User: The target is a CFI-box-CTERM domain-containing protein from Candidatus Faecousia sp.

Target sequence: MADMIRGVCPQCGKKLEIPAELEEFSCLYCGARMRTEALRAKPVETGTVEALLAQLPGCITRYPDLHLRIGKKDFFPTFAQYEQDNAPLLQELDACCAGYPGGAEALAGHAAAVMLDGLAAHMEKDPRWGKRTRDNVFFDTKVALAIFFTPLLRKLQLELAEPLRTQLQTQWLARWPKQLWRPGDYDTLAGGFKKFRFCFITTATCAAEGKPDDCAELTAFRAFRDGWLRQRPDGPERIAEYYAVAPSIVAGVEYCDDAPARYAEIRARWLGPCYAALQRGEMERCYDTYRDMVQTLQERYGVWEAEN

Starting binder: MTLREFLRELARIFAGSDDFEVEPRPLRLDLEDDELVLVLKVKDKNGDIHHITVIIDGDGSVEGIRV

The predicted pose of the binder on its target:
Amino acid sequence: MADMIRGVCPQCGKKLEIPAELEEFSCLYCGARMRTEALRAKPVETGTVEALLAQLPGCITRYPDLHLRIGKKDFFPTFAQYEQDNAPLLQELDACCAGYPGGAEALAGHAAAVMLDGLAAHMEKDPRWGKRTRDNVFFDTKVALAIFFTPLLRKLQLELAEPLRTQLQTQWLARWPKQLWRPGDYDTLAGGFKKFRFCFITTATCAAEGKPDDCAELTAFRAFRDGWLRQRPDGPERIAEYYAVAPSIVAGVEYCDDAPARYAEIRARWLGPCYAALQRGEMERCYDTYRDMVQTLQERYGVWEAEN
Amino acid sequence: MTLREFLRELARIFAGSDDFEVEPRPLRLDLEDDELVLVLKVKDKNGDIHHITVIIDGDGSVEGIRV
Repeated sequence: MADMIRGVCPQCGKKLEIPAELEEFSCLYCGARMRTEALRAKPVETGTVEALLAQLPGCITRYPDLHLRIGKKDFFPTFAQYEQDNAPLLQELDACCAGYPGGAEALAGHAAAVMLDGLAAHMEKDPRWGKRTRDNVFFDTKVALAIFFTPLLRKLQLELAEPLRTQLQTQWLARWPKQLWRPGDYDTLAGGFKKFRFCFITTATCAAEGKPDDCAELTAFRAFRDGWLRQRPDGPERIAEYYAVAPSIVAGVEYCDDAPARYAEIRARWLGPCYAALQRGEMERCYDTYRDMVQTLQERYGVWEAEN
Repeated sequence: MTLREFLRELARIFAGSDDFEVEPRPLRLDLEDDELVLVLKVKDKNGDIHHITVIIDGDGSVEGIRV
């Protein structure tokens, strides 16, 4: 068996694995030349590791409002700040893997235990730690773990990342079997918090034609909704029905390989005639055409969630 | 990624597994801001129901998530 030495390049921070028989080598990533003994892991002082571990609960407990920061405006700046705040600690702890008895797996198990002990103590002091509001305390903690902490571990490409992500979930479920969660992934979450193309049929149809959000048609439809339609006795109910189903309809259209043609049909059959009616002051005709559109599209696309 | 796909990923995270059902249910419409408040009714593998509130703007983007 080849004897290998593992360590971290002092110049670029990349993890290296090299044959132990080499006296010198160059980093594969940055070209830094060093002696092999510079790469050898020092035994980690027990007191040093314990000091780092004691800080881990603070990665969650210092942030009482992360659950309020999961939307397109706040997620990215909040995550960037969260990374800036916590990456030094996490990277320093990760550097201890090579010298820790049992390596990354054992360190991850210990780290998860320390972290969950601290989280349990913190949650028990929350004023909402009562029978009716306890689930809210758990939810806030799960958001911090699933959407911020565990994604960060993987984003930083730590050796600890996968073992610690696994141990946190495993040990959490052993303590609280009904409080389910799973570790999140930054690239997936970031993809989801970016602007989606469409939620509403009118917006999606105009965008498919290259029209801006402030185009004459969308402006006219919004004025119709907020004016004439809202003032009808049944207007608020019809508006609510539309917004109840519109995201599902748009998702169903976007699922089709021929989505542009589907939007073109929606324009030609319903939204074009609606706009023409509005330009002529024919409010009832616009309303009837719009209702027919919603009913027809709900029948066509409104069941996509049920078929999955 | 579509909005449906993202809502299902959020549900998966809080259901704790790939074995879940999710039903978006509208709760409230804010016409002044073109915002829709949805409740994701998530049934996990144990049959327990979770409610996740999602705020969606007129562009179809998630503006916020609440319990």

No binder here has been made or tested, so all structures and binding effects are predictions.

The first trial swaps V22N, K45W and I65L. Binder Val22 has no steady target contact, Lys45 rests on target Leu180, and Ile65 on target Ile70 and Phe193. Is this variant predicted to outperform the start?

Reply: No, it is predicted to underperform, so the start remains the current lead. Trp45 and Leu65 keep the same partners, Asn22 finds none, and binder Leu3 gains target Ala251. These contacts don't explain the drop.

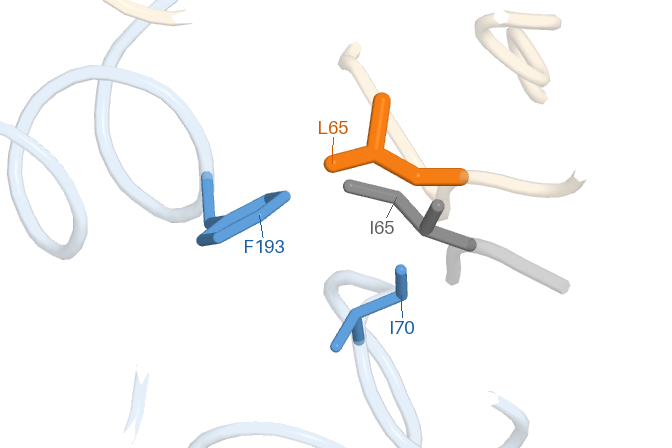
I65L beside target Ile70 and Phe193, with the old side chain gray, the new one orange and target residues blue. Only one of the repeated predictions is pictured each time, with dashes for its possible hydrogen bonds; only those that persist from model to model count as bonds in the text.

User: Next come M1F, R8I and N46T. Binder Met1 grazes target Thr188, Gly191, Gly192 and Phe196, Asn46 grazes target Leu180, and Arg8 has no steady partner. Is predicted binding enhanced?

Reply: No, it is diminished, and no reliable pose emerges. Replacing a charged helix residue with greasy, beta-branched isoleucine may hurt, but the swaps can't be separated.

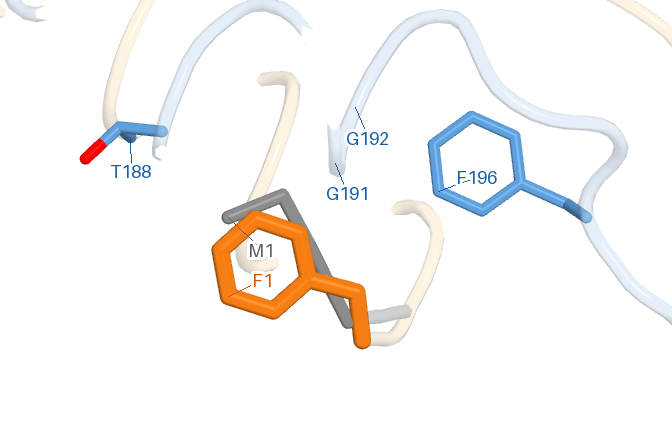
M1F laid onto the earlier design's pose, near target Thr188, Gly191, Gly192 and Phe196.

User: What about M1L with E63V? Binder Met1 has those same light contacts, and Glu63 brushes target Gly71, Lys72 and Lys73. Is the change predicted to be favourable?

Reply: It comes out neutral and isn't kept. Leu1 settles on target Gly191, while Val63 still only brushes Gly71 and Lys72. Binder Ile13 gains target Gly184, but binder Asp59 loses its salt bridge to target Lys195, so gains and losses may cancel.

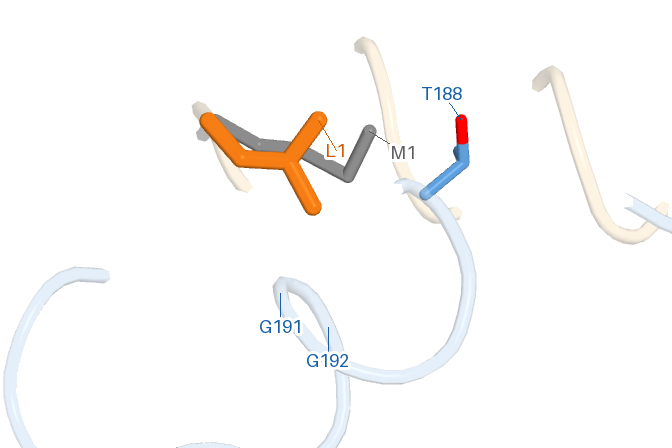
M1L near target Thr188, Gly191 and Gly192, with the old binder laid onto the new pose.

User: In the binder's first helix, Arg12 lies against target Arg182, while Gly64 on the fourth strand skims target Ile70 and Gly71. Which way, if any, would R12S with G64S move predicted binding?

Reply: Upward, making this the current lead. Ser12 hydrogen-bonds to target Arg182, and Ser64 only skims Ile70. Binder Ile13 now packs against target Arg182 and Gly184, and Met1 against Gly191, though the Asp59 bridge goes. Trading repulsion between positive charges for a hydrogen bond is the likely benefit, although R12S isn't tested alone.

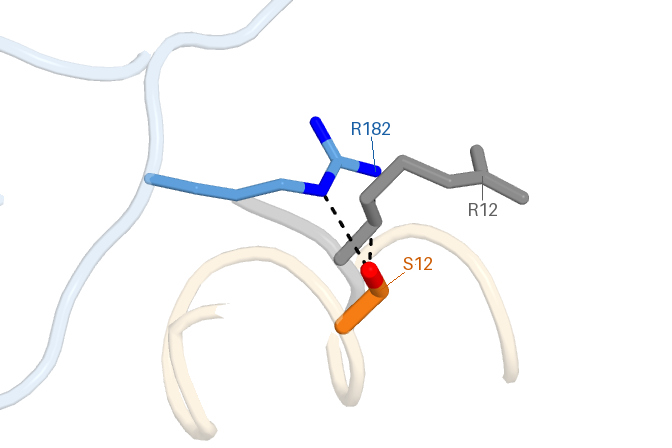
R12S beside target Arg182.

User: Now take L3W and L29W. Binder Leu3 sits on target Phe196, and Leu29 has no steady contact. Should the variant outperform the current lead?

Reply: No, they are predicted to perform alike, so the lead stays. Trp3 spreads over target Phe196, Phe198 and Ala251, and Trp29 reaches Tyr243 and Ala244. There seems to be room for large rings, but little reward.

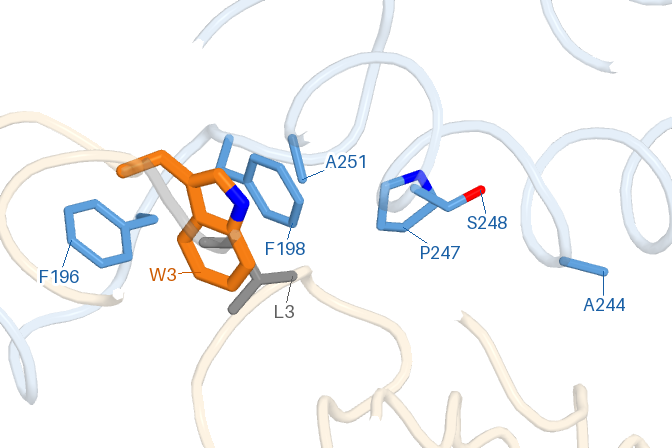
L3W among target Phe196, Phe198, Ala244, Pro247, Ser248 and Ala251.

User: The next trial pairs T2F with I13F. Binder Thr2 brushes target Phe196. Ile13 lies against target Arg182 and Gly184, with a backbone hydrogen bond to Arg182. Is modelled binding enhanced?

Reply: No, it is greatly diminished, with no dependable pose. A rigid ring may not fit where Ile13 meets the target loop, though T2F could contribute.

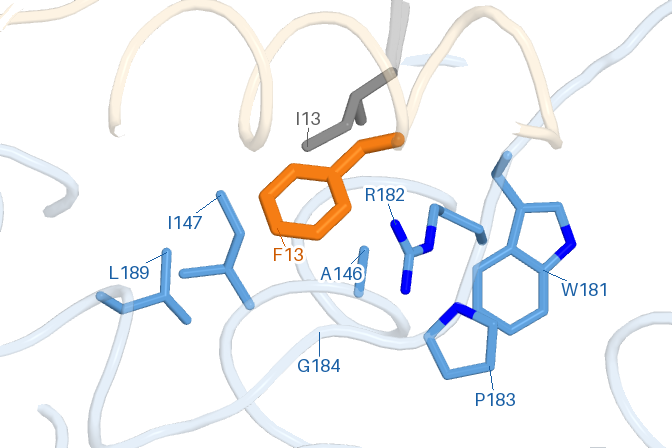
I13F among target Ala146, Ile147, Trp181, Arg182, Pro183, Gly184 and Leu189.

User: Are R25Y and D34E expected to be favourable? Both are on binder strands, where Arg25 just reaches target Trp304 and Asp34 has no steady partner.

Reply: The prediction is neutral, and neither is kept. Tyr25 and Glu34 make no lasting contact, so both probably lie outside the interface in this pose.

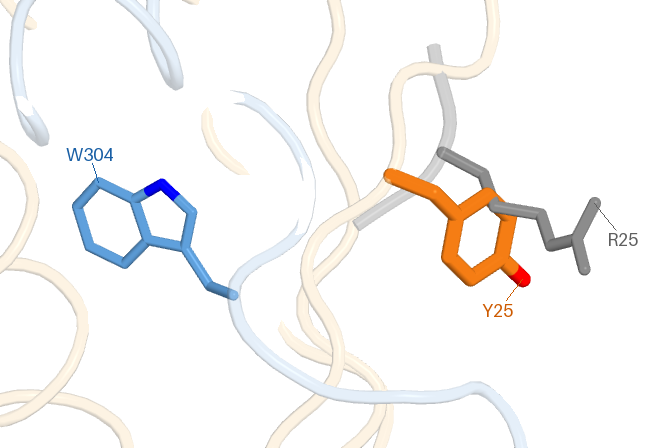
R25Y near target Trp304.

User: Binder Arg4 and Arg8, in the first helix, have no steady hold on the target. In what direction would R4V with R8K move computed binding?

Reply: Upward, and both swaps join the current lead. The pose shifts and Val4 packs against target Trp304, while Lys8 stays unengaged. Binder Met1 leaves target Gly191, and Val62 leaves Phe196. A compact hydrophobic side chain meeting the tryptophan ring plausibly helps, though the swaps share the result.

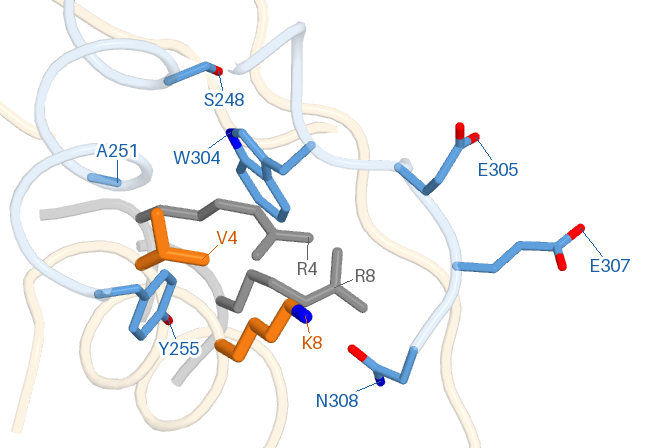
R4V and R8K near target Ser248, Ala251, Tyr255, Trp304, Glu305, Glu307 and Asn308.

User: Consider I13A with I65L. Binder Ile13 packs against target Arg182 and bonds to its backbone, and Ile65 covers target Ile70 and Phe193. Is this predicted to beat the current lead?

Reply: No, it is predicted to fall far short, without a trustworthy pose. Variants with a larger or smaller residue 13 both fare badly, suggesting that isoleucine's shape matters. However, I65L also appears in an earlier weaker variant and may share the blame.

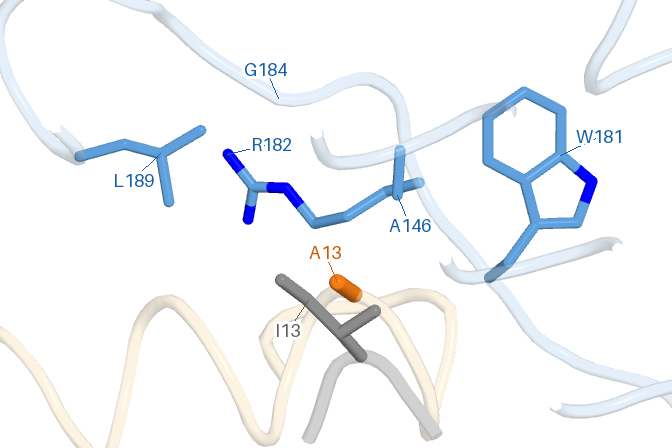
I13A among target Ala146, Trp181, Arg182, Gly184 and Leu189.

User: What of A15G and I56A? Binder Ala15 grazes target Leu180, and Ile56, on the third strand, has no steady target contact. Is predicted binding enhanced?

Reply: No, it is diminished. Gly15 still grazes Leu180, and Ala56 meets target Phe198 in a shifted pose. Binder Ile13 and Phe14 gain target Ile147, and Asp18 pairs with Arg182. But binder Asp44 leaves target Leu180, and Asp57 and Asp59 lose their salt bridges to Lys72. Smaller side chains may also loosen the binder's own fold.

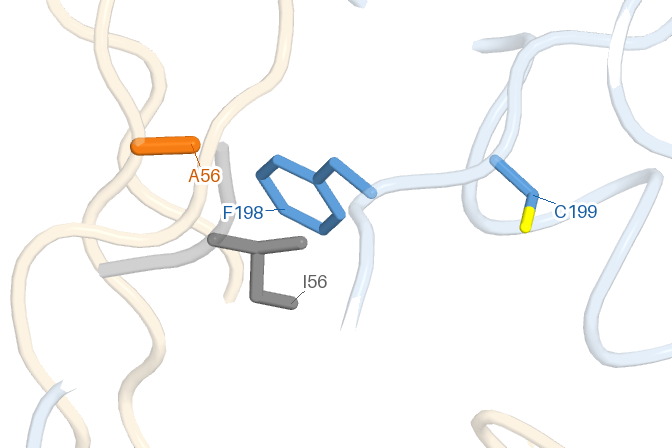
I56A beside target Phe198 and Cys199.

User: Another trial combines S12K, E23L and L31Q. Binder Ser12 hydrogen-bonds to target Arg182, Glu23 has no steady partner, and Leu31 leans on target Tyr243. Is that favourable in the predictions?

Reply: No, it is strongly unfavourable. Lys12 puts positive charge back beside target Arg182, and neither Leu23 nor Gln31 holds the target. The pose shifts, and despite some new contacts, binder Phe6 loses target Leu189, Ile13 its packing on Arg182, and Gly16 its bond to Gln169. Renewed repulsion would fit the R12S result, though losing Leu31 may matter too.

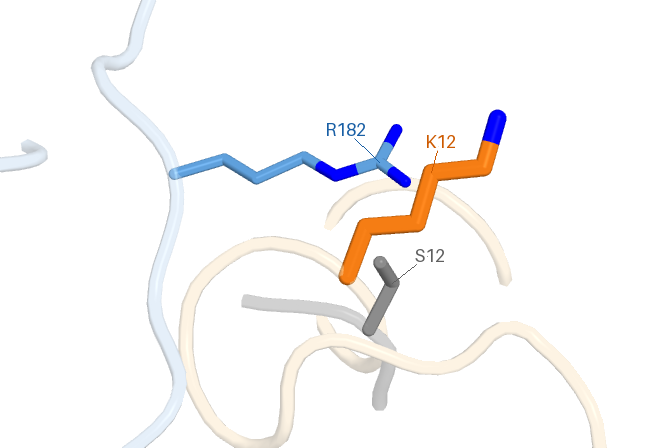
S12K beside target Arg182.

User: Then there are P26I, I65V and V67R. Binder Pro26 has no steady contact, Ile65 rests on target Ile70 and Phe193, and the terminal Val67 on target Phe139. Which way would predicted binding go?

Reply: Upward, giving a new current lead with a shifted pose. Ile26 reaches target Ala306. Val65 gives up Phe193 but keeps Ile70 and adds a backbone hydrogen bond to it. Arg67 lies along target Asp135, Asn136 and Phe139, forming a salt bridge with Asp135. Arginine's long stem and charged tip seem suited to that mixed surface, but any of the swaps could contribute.

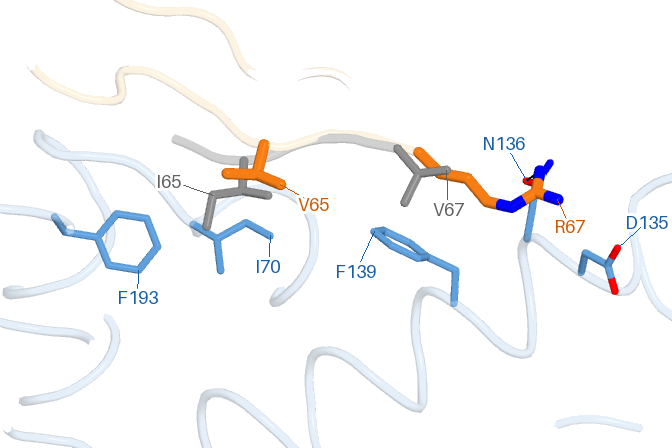
I65V and V67R with target Ile70, Asp135, Asn136, Phe139 and Phe193.

User: Binder Asp34 now forms a salt bridge with target Arg225, and Asn46 brushes target Leu180. Would D34M with N46L be predicted to outperform the current lead?

Reply: No, they come out alike, and the lead stands. Met34 trades the bridge for contact with target Tyr243, and Leu46 settles on Leu180. Hydrophobic packing may offset the lost charge pair.

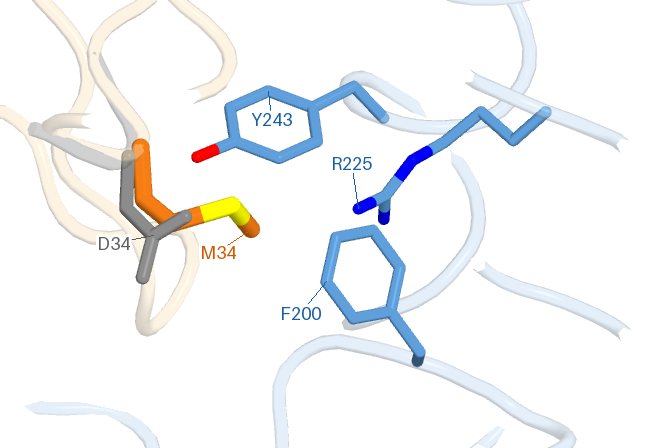
D34M near target Phe200, Arg225 and Tyr243, with the old binder laid onto the new pose.

User: Do R25E, I26L and I56L enhance modelled binding? Binder Arg25 lies against target Glu307, Ile26 against Ala306, and Ile56 has no steady target partner.

Reply: No, it is essentially unaltered, so none is kept. Glu25 loses contact, Leu26 moves to target Ala244, and Leu56 stays unengaged. This edge of the interface appears tolerant.

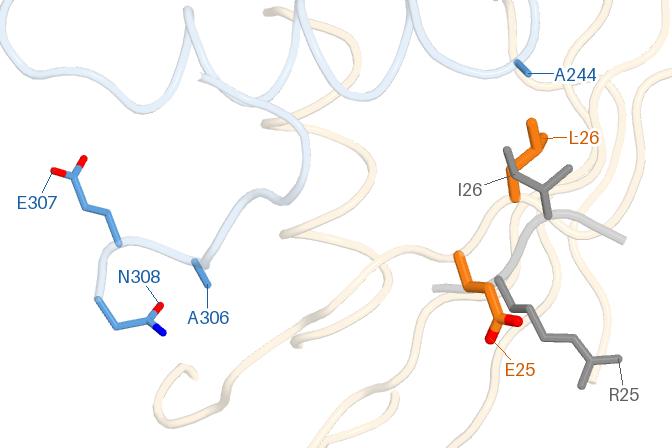
I26L and R25E near target Ala244, Ala306, Glu307 and Asn308.

User: Are V4P, F14A and A15S predicted to be favourable? In the binder's first helix, Val4 touches target Ala251 and Trp304, Phe14 presses on Phe139, Lys142 and Val143, and Ala15 skims Leu180.

Reply: No, they are very unfavourable in the prediction. Pro4 only grazes target Pro247 and Trp304, Ala14 grazes Lys142 and Leu180, and Ser15 still skims Leu180. Binder Gly16 loses its bond to target Gln169. Weakening both hydrophobic anchors probably explains much of this, and proline may distort the helix.

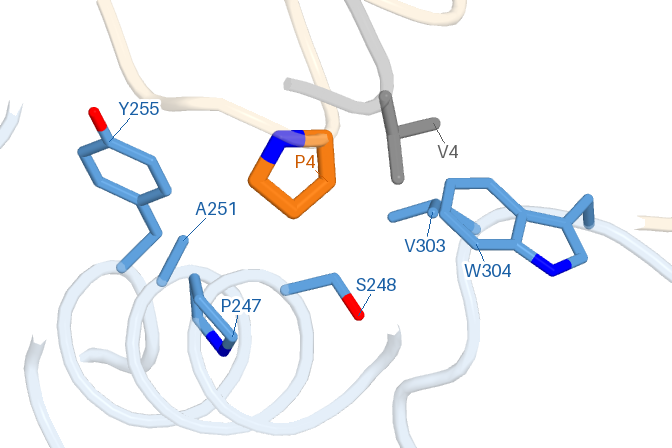
V4P near target Pro247, Ser248, Ala251, Tyr255, Val303 and Trp304.

User: Binder Lys8 lightly touches target Tyr255, and Leu38, on the second strand, has no steady target contact. Where would K8E with L38I take predicted binding?

Reply: Sharply downward. Neither new residue holds the target. Binder Met1 gains target Gly191 and Gly192, and Gly60 bonds to the Phe196 backbone, while binder Phe6 loses Leu189. The contacts don't account for so large a fall. A preference for positive charge at binder position 8 would fit both R8I and R8K, but remains a guess.

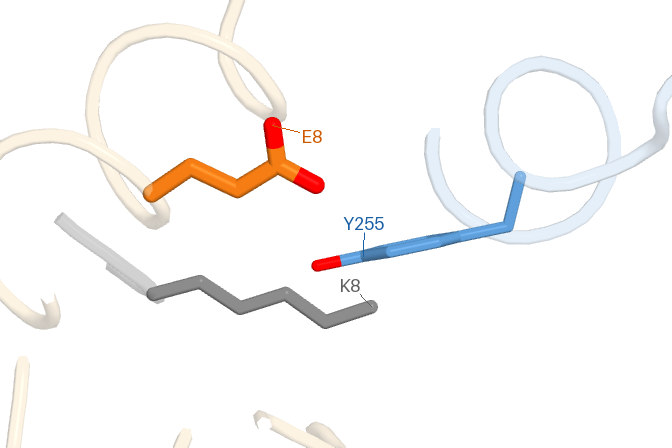
K8E near target Tyr255.

User: Which design is best overall, and what does this target want?

Reply: The best carries R4V, R8K, R12S, P26I, G64S, I65V and V67R. It is predicted to bind far better than the start, with a confidently modelled interface.

Final binder: MTLVEFLKELASIFAGSDDFEVEPRILRLDLEDDELVLVLKVKDKNGDIHHITVIIDGDGSVESVRR

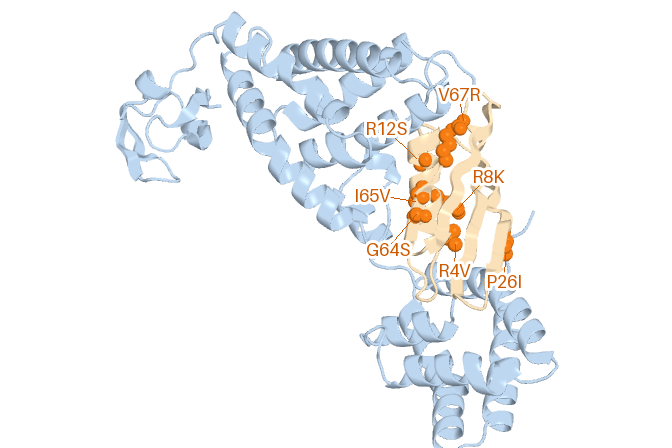
The whole final complex, with the target pale blue, the binder pale orange and side chains that differ from the start as orange spheres.

The predictions favor a binder helix with a hydrophobic face: Leu3 on target Phe196, Val4 and Leu7 on Trp304, Phe6 on Leu189, Gly192 and Phe193, and Phe14 on Phe139, Lys142 and Val143. Around target Arg182, they favor the binder's small, polar Ser12, acidic Glu9 and branched Ile13.

At the binder's far end, they favor backbone hydrogen bonds from Val62 and Val65 to target Lys72 and Ile70, an acidic Asp59 facing Lys72, and Arg67 reaching Asp135. Binder positions 25, 26, 29 and 34 look more flexible.

They disfavor positive charge at binder position 12, resizing Ile13, shrinking Phe14, proline at 4, leucine at 65 and losing the positive charge at 8. Each of these preferences is inferred from combined swaps, so none is established on its own.